Designing a nanobody against an archaeal FeoA-like domain

A binder at this site had to cover a nonpolar patch while accommodating the charges around it. The target was a ferrous iron transporter FeoA-like domain-containing protein from Archaea. Its helices supplied Leu27, Met30 and Leu63 to the patch, and its strands supplied Val55, Leu57 and Leu59. Nearby lay its charged Arg26, Glu29 and Arg56, and backbone available for hydrogen bonding at Ala58.

Target sequence: MMPLTIVTEGGECKVRSVRKTKTAPRLREMGFVDTAPLKVLSCNSAGVIVDLNGVRLALCRELASQIMVSC

Starting nanobody sequence: QVQLQESGGGLVQAGGSLRLSCTYSGQISSIKRIGWFRQAPGKERETVATIFLELGILQYADAVKGRFTISRDNAKDTVYLEMNSLKPEDTAVYYCASNSSYDLYNTNWNWGQGTQVTVSS

Computed backbone of the complex, before any changes:
Amino acid sequence: MMPLTIVTEGGECKVRSVRKTKTAPRLREMGFVDTAPLKVLSCNSAGVIVDLNGVRLALCRELASQIMVSC
Amino acid sequence: QVQLQESGGGLVQAGGSLRLSCTYSGQISSIKRIGWFRQAPGKERETVATIFLELGILQYADAVKGRFTISRDNAKDTVYLEMNSLKPEDTAVYYCASNSSYDLYNTNWNWGQGTQVTVSS
């Protein structure tokens, strides 16, 4: 289990958990929940672009680091 | 109730740039997402870009990725759409809309009145 920010571009992952922060309930409401399929499309200093359940989302690195995945 | 006021539309040459503004008021604490949508003549309204206000997560349509940027100024209760490298196919009425849910599949948008963007070749 690893933070989203260290996944290699093109990685096909599943969400495992979200770190216990103020944003966690909102992230779960969006669909960052256990077993949700997630693909890392881009990862650089500006942020992370993912495909979450077929929806392309752009996250800053700080927020992306709160999302734990298994690939 | 949430009120939305779009501004910044107009006529611009292809390759040019334009910035749209959406100022929101009323029950603003209920707003979870703000989106820009567009409707060209004879076409259905489509998503252009959205922002999840407190998270800062962004979503862009493929057709505008890399050319358009959605951003927020918290102090002015305003969301912007910066449009660069404009093409004639970007010609449409652009709508600002708000949503009280973070759920990606909630389609209960509260719509603004729209602003015309015309890109000439």

Residues are numbered sequentially along each chain, not by an antibody scheme. All structures and outcomes here were computed, so they are plausible predictions that no experiment has checked.

The starting nanobody touched the target mainly through its CDR2 and CDR3 loops, with a salt bridge from framework Asp62 to target Arg56. Each variant was built on the best design so far, the incumbent, and compared with it. All mutations were in the binder.

The first variant combined I57M and L58M in CDR2. Binder Ile57 had packed against target Met30, Leu57, Leu59 and Leu63, while binder Leu58 had shared a backbone hydrogen bond with target Ala58. The pair seemed strongly unfavorable to predicted binding and was dropped. No reliable binding pose emerged. A long, flexible methionine may have fitted the patch less well than branched isoleucine, but the two mutations could not be judged separately.

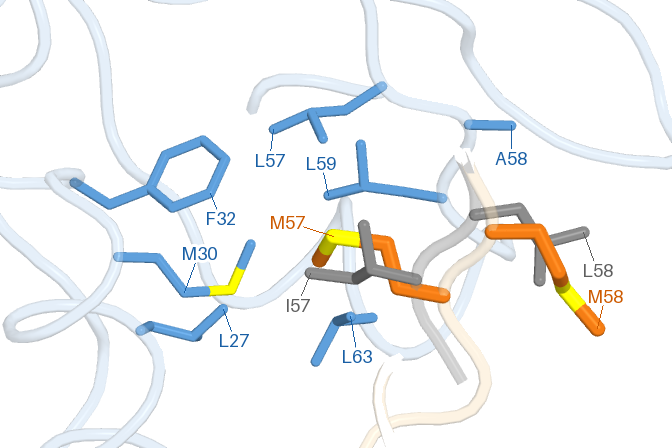
I57M and L58M beside target Met30, Leu57, Ala58, Leu59 and Leu63, with old side chains in gray, new ones in orange and target residues in blue. The close-ups each come from a single predicted structure, whose polar contacts are dashed; the text follows the consensus of the predictions, so the two can differ.

I57Y changed only the isoleucine on that nonpolar patch. Under this mutation, predicted affinity moved sharply downward, and the starting design stayed in place. The variant could not be positioned on the target with confidence. Tyrosine's broad ring and polar hydroxyl probably suited neither the shape nor the chemistry of the space.

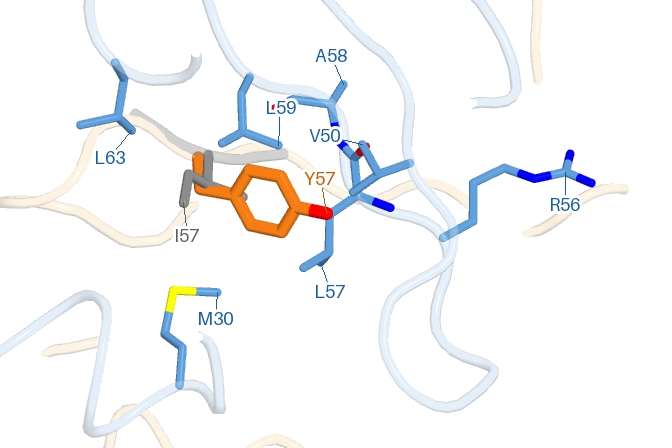
I57Y near target Met30, Leu57, Leu59 and Leu63, with the two designs superimposed.

Y105F removed the hydroxyl from a CDR3 tyrosine that had only grazed target Asn53. Once it was introduced, the nanobody was predicted to bind more tightly, and this variant became the incumbent. Phe105 packed against target Asn53 and Val55. Burying a hydroxyl without a good partner costs energy, so its removal may have made a position beside the valine easier to occupy.

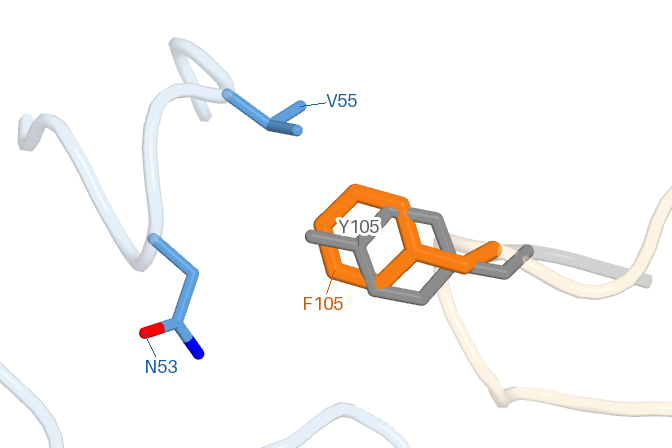
Y105F beside target Asn53 and Val55.

K32G in CDR1 came together with N106S in CDR3. Neither old residue had kept steady contact with the target. The prediction for the pair was enhanced binding, and both were carried forward. The new residues made no steady contact either. Elsewhere, binder Ser29 gained a backbone hydrogen bond to target Arg26, while binder Leu55 lost its packing on target Met30 and binder Gln59 its packing on target Val55. An indirect effect on the loops was plausible, though this comparison could not assign it to either mutation.

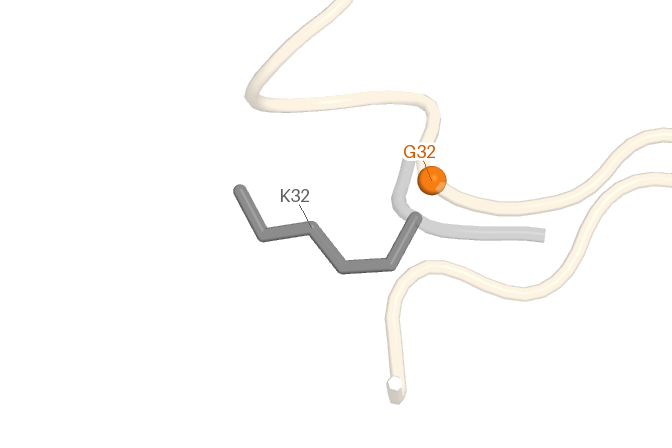
K32G, with no target residue near enough to be drawn.

The next variant joined I57V with Y102E. Binder Ile57 had occupied the nonpolar patch, and Tyr102 in CDR3 had lain against target Arg26, Glu29 and Met30. Versus the incumbent, the variant was predicted to bind far worse, and it was set aside without a dependable pose. Valine, one carbon shorter, could have left a gap, and glutamate could have been repelled by target Glu29. Either mutation, or both, might have been responsible.

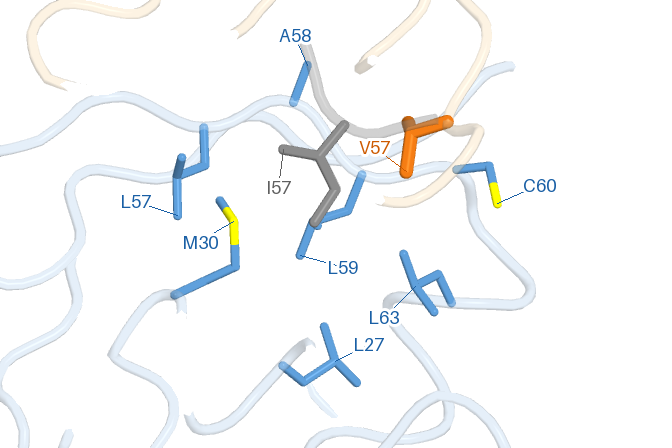
I57V beside target Leu27, Met30, Leu57, Leu59 and Leu63.

L55K replaced a CDR2 leucine that had rested on target Thr23 and Arg26. Placed in the incumbent, it appeared highly unfavorable to predicted binding and was not kept. No convincing complex was found. Lysine would have exchanged a compact nonpolar group for a positive charge close to the target's arginine, which may have both weakened packing and added repulsion.

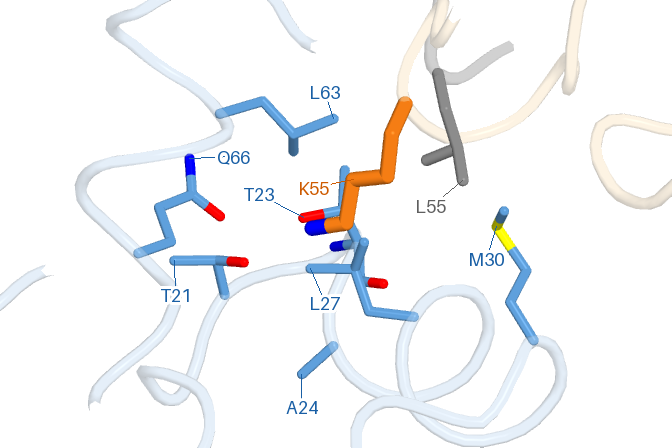
L55K near target Thr23, Leu27, Met30 and Leu63, with the two designs superimposed.

E54G and I57F altered CDR2 at two points. Binder Glu54 had formed a salt bridge with target Arg26, and binder Ile57 had sat among the methionine and leucines of the patch. Under these mutations, computed affinity fell steeply, so neither was retained. The nanobody took a different pose, with Phe57 against target Ser42, Cys43, Asn44 and Ile49, and Gly54 just brushing target Ala46. The lost charge pair, the bulkier ring or both may have dislodged it. New contacts in a different pose were therefore no proof of a better fit.

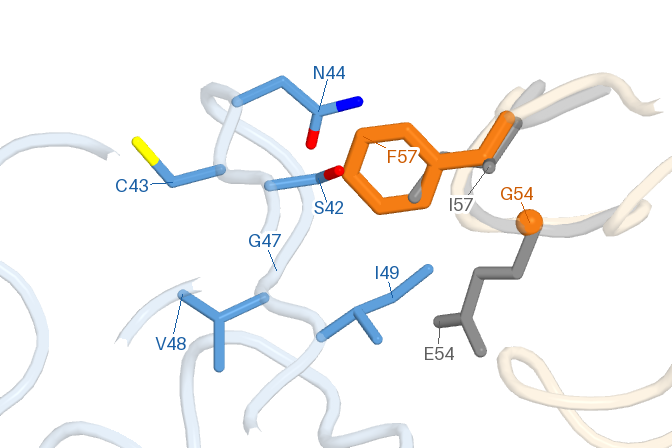
E54G and I57F with target Ser42, Cys43, Asn44 and Ile49, the two designs superimposed.

L58F changed the CDR2 residue whose backbone had bonded to target Ala58. With it in place, the nanobody was expected to be neither a tighter nor a weaker binder, and the incumbent kept its leucine. Phe58 preserved the hydrogen bond and added packing on the same alanine. Because the extra contact brought no clear benefit, this position probably contributed mainly through its backbone.

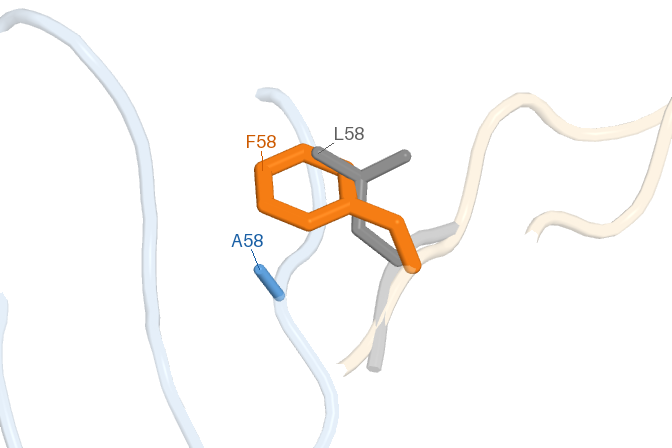
L58F beside target Ala58.

G32K restored the original CDR1 lysine in place of a glycine that had no steady target contact. The predicted effect on binding was negligible, and Gly32 stayed. Lys32 also remained out of contact. Binder Gln59 regained target Val55 and binder Leu104 packed on target Met30, while the bond from binder Ser29 to target Arg26 disappeared. Since this variant still carried Ser106, it pointed to N106S as the likelier source of the earlier gain, although the contacts did not reveal why.

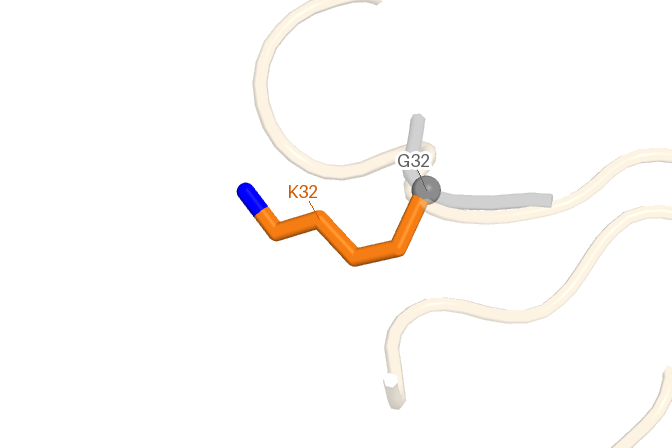
G32K, with no target residue within drawing range.

Y102Q replaced the CDR3 ring that had covered target Arg26, Glu29 and Met30. Relative to the incumbent, this variant was predicted to bind much worse and was discarded. Its placement on the target was uncertain. Glutamine is neutral, so charge repulsion was an unlikely cause. More probably, a flexible polar side chain could not replace a broad surface lying against methionine and the carbon stretches of arginine and glutamate.

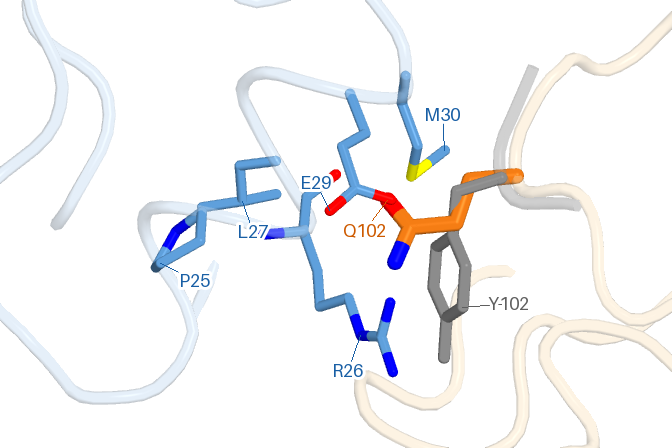
Y102Q near target Arg26, Glu29 and Met30, with the two designs superimposed.

L58P returned to the binder residue paired by its backbone with target Ala58. In the incumbent, it seemed very unfavorable to modelled binding, and leucine was retained. No trustworthy pose resulted. Proline lacks an amide hydrogen and restricts backbone angles, so it may have disrupted the pairing that both leucine and phenylalanine supported.

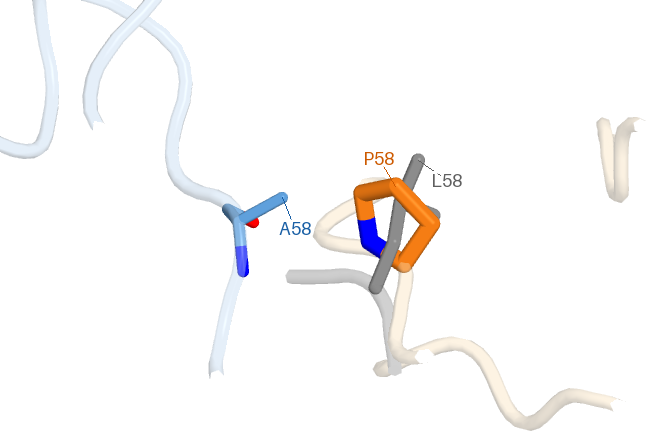
L58P near target Ala58, with the two designs superimposed.

Y102V put a small branched side chain where tyrosine had met target Arg26, Glu29 and Met30. Under this mutation, predicted affinity moved downward, and the incumbent held. Val102 still packed on all of those residues. Binder Leu55 gained target Leu27 and binder Gln59 gained target Val55, while binder Ser29 lost its bond to target Arg26. The setback was milder than with glutamine, suggesting that nonpolar character preserved the pose while tyrosine's larger surface served it better.

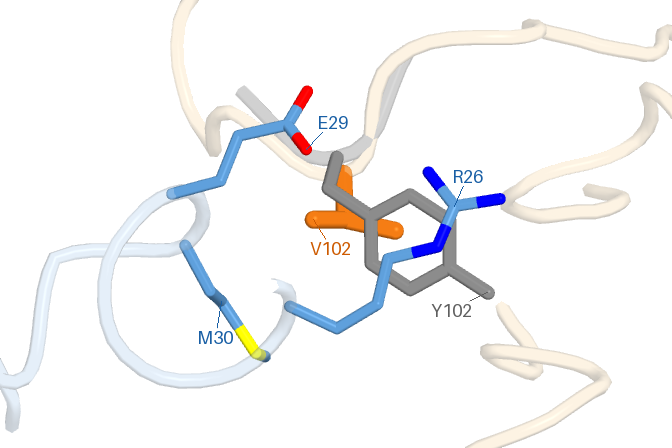
Y102V beside target Arg26, Glu29 and Met30.

L55G removed the CDR2 side chain that had leaned on target Thr23 and Arg26. Once it was introduced, the nanobody became a far weaker binder in the prediction, and the mutation was rejected. The model gave no settled pose. Glycine offers no side chain for packing and loosens the backbone. Together with the lysine result, this suggested a need for the leucine's nonpolar bulk, beyond simply avoiding a positive charge.

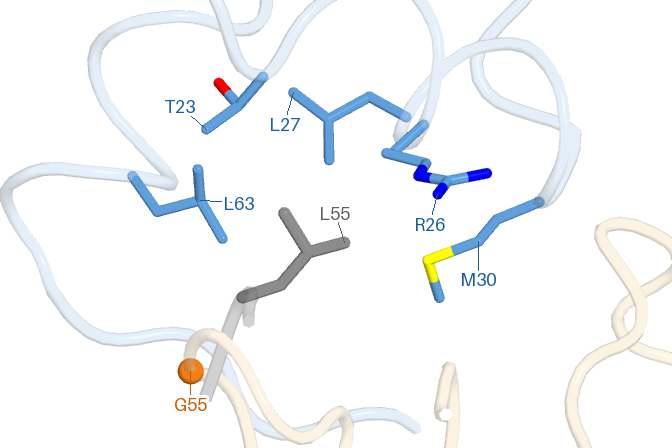
L55G near target Thr23, Arg26, Leu27 and Leu63, with the two designs superimposed.

F105D placed a negative charge in CDR3 where phenylalanine had packed on target Val55. The prediction was greatly reduced binding, so Phe105 remained. Asp105 formed a salt bridge with target Arg56, but in a different pose. A carboxylate was probably a poor neighbor for the valine, and the new charge pair apparently did not compensate for the original arrangement.

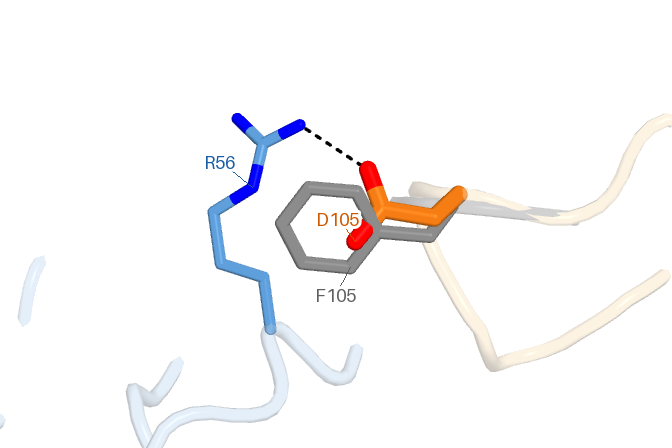
F105D with target Arg56, the two designs superimposed.

F105L exchanged that same ring on target Val55 for a smaller aliphatic side chain. Versus the incumbent, the variant was predicted to bind better, and it took over. Leu105 itself had no steady target contact. Instead, binder Leu55 gained packing on target Leu27, and binder Ser100 gained a backbone hydrogen bond to target Arg26. Direct contact thus did not explain the gain. Across tyrosine, phenylalanine, aspartate and leucine, the position seemed to favor nonpolar residues, with the smaller leucine perhaps letting the loops settle more closely.

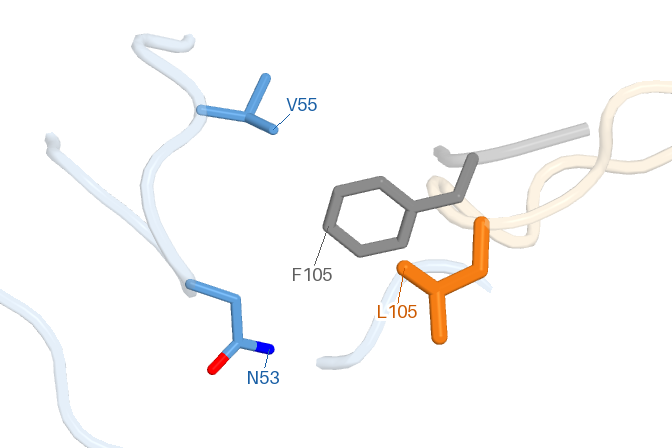
F105L near target Asn53 and Val55.

I57L moved the branch point of the CDR2 side chain that had packed on target Met30, Leu57, Leu59 and Leu63. In the new incumbent, it seemed strongly unfavorable to predicted binding and was not adopted. The leucine touched the same target residues, so the contacts alone did not account for the loss. The two residues are isomers, which suggested that isoleucine's exact shape, or its influence on the backbone, mattered beyond size and hydrophobicity.

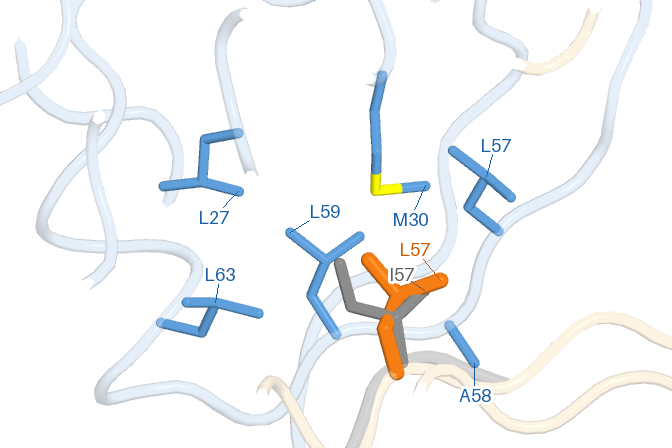
I57L beside target Met30, Leu57, Leu59 and Leu63.

L55F enlarged the CDR2 leucine that by then reached target Thr23, Arg26, Leu27 and Leu63. Under this mutation, expected affinity dropped markedly, and the leucine stayed. The variant had no credible pose. A rigid ring may have crowded the space against the target's helices. With lysine and glycine also disfavored, the position appeared to need a nonpolar side chain of moderate size.

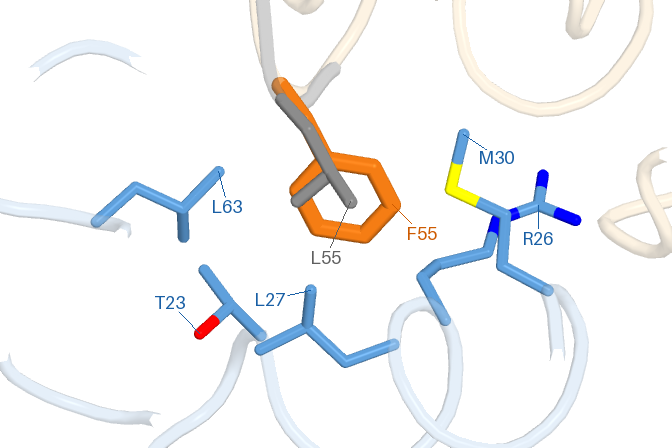
L55F near target Thr23, Arg26, Leu27 and Leu63, with the two designs superimposed.

S101A removed the hydroxyl of a CDR3 serine that had only lightly touched target Glu29. Once it was made, the nanobody was predicted to be a much weaker binder, and the incumbent was kept. No pose could be assigned with assurance. So slight a contact did not explain so large a loss. The hydroxyl may have helped shape the loop carrying binder Ser100 and Tyr102, but that remained conjecture.

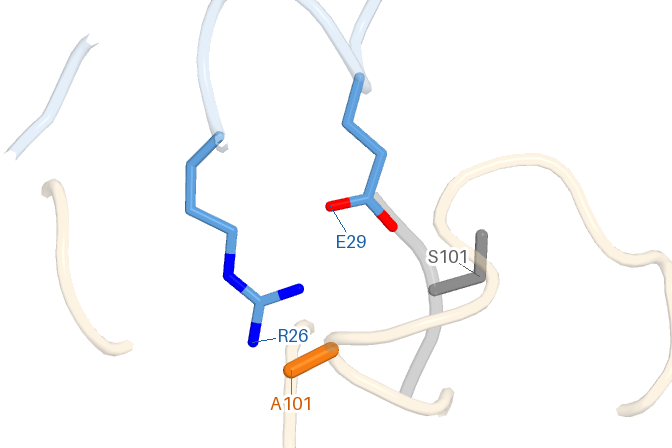
S101A near target Arg26 and Glu29, with the two designs superimposed.

The best design overall was the variant produced by F105L. It differed from the start by K32G, Y105L and N106S, and was predicted to bind far better, with a confidently modelled interface. Notably, none of its changed residues kept steady contact with the target.

Final nanobody sequence: QVQLQESGGGLVQAGGSLRLSCTYSGQISSIGRIGWFRQAPGKERETVATIFLELGILQYADAVKGRFTISRDNAKDTVYLEMNSLKPEDTAVYYCASNSSYDLLSTNWNWGQGTQVTVSS

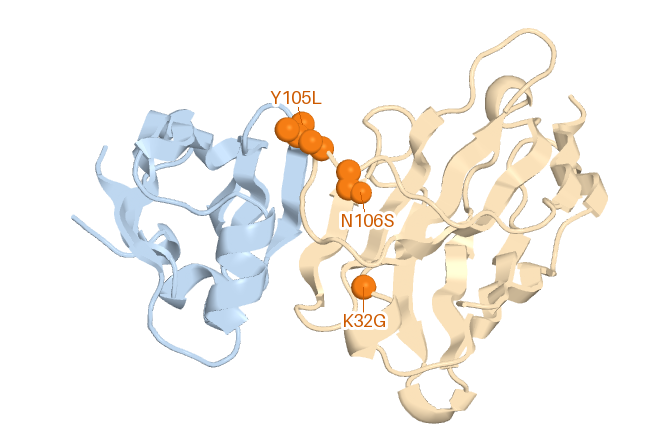
The whole final complex, with the target in pale blue, the binder in pale orange and the side chains that differ from the start as orange spheres.

The predictions favored a closely fitted nonpolar core: isoleucine at binder position 57 against target Met30, Leu57, Leu59 and Leu63, and leucine at position 55 against target Thr23, Arg26, Leu27 and Leu63. They favored tyrosine's broad ring at position 102, over target Arg26, Glu29 and Met30, with serine beside it at 101. Position 58 needed a backbone able to pair with target Ala58 and accepted leucine or phenylalanine. Away from steady contact, leucine was preferred at 105 and probably serine at 106, while 32 tolerated glycine or lysine.

Supporting this core were salt bridges from binder Glu54 to target Arg26 and from binder Asp62 to target Arg56, backbone hydrogen bonds from binder Ser29 and Ser100 to target Arg26, and packing by binder Phe52, Gln59 and Leu104. None of these residues was mutated alone, so their individual worth stayed unknown. The predictions argued against aromatic rings at binder positions 55 and 57, even leucine at 57, lysine or glycine at 55, proline at 58, alanine at 101, smaller or more polar residues at 102, and aspartate at 105.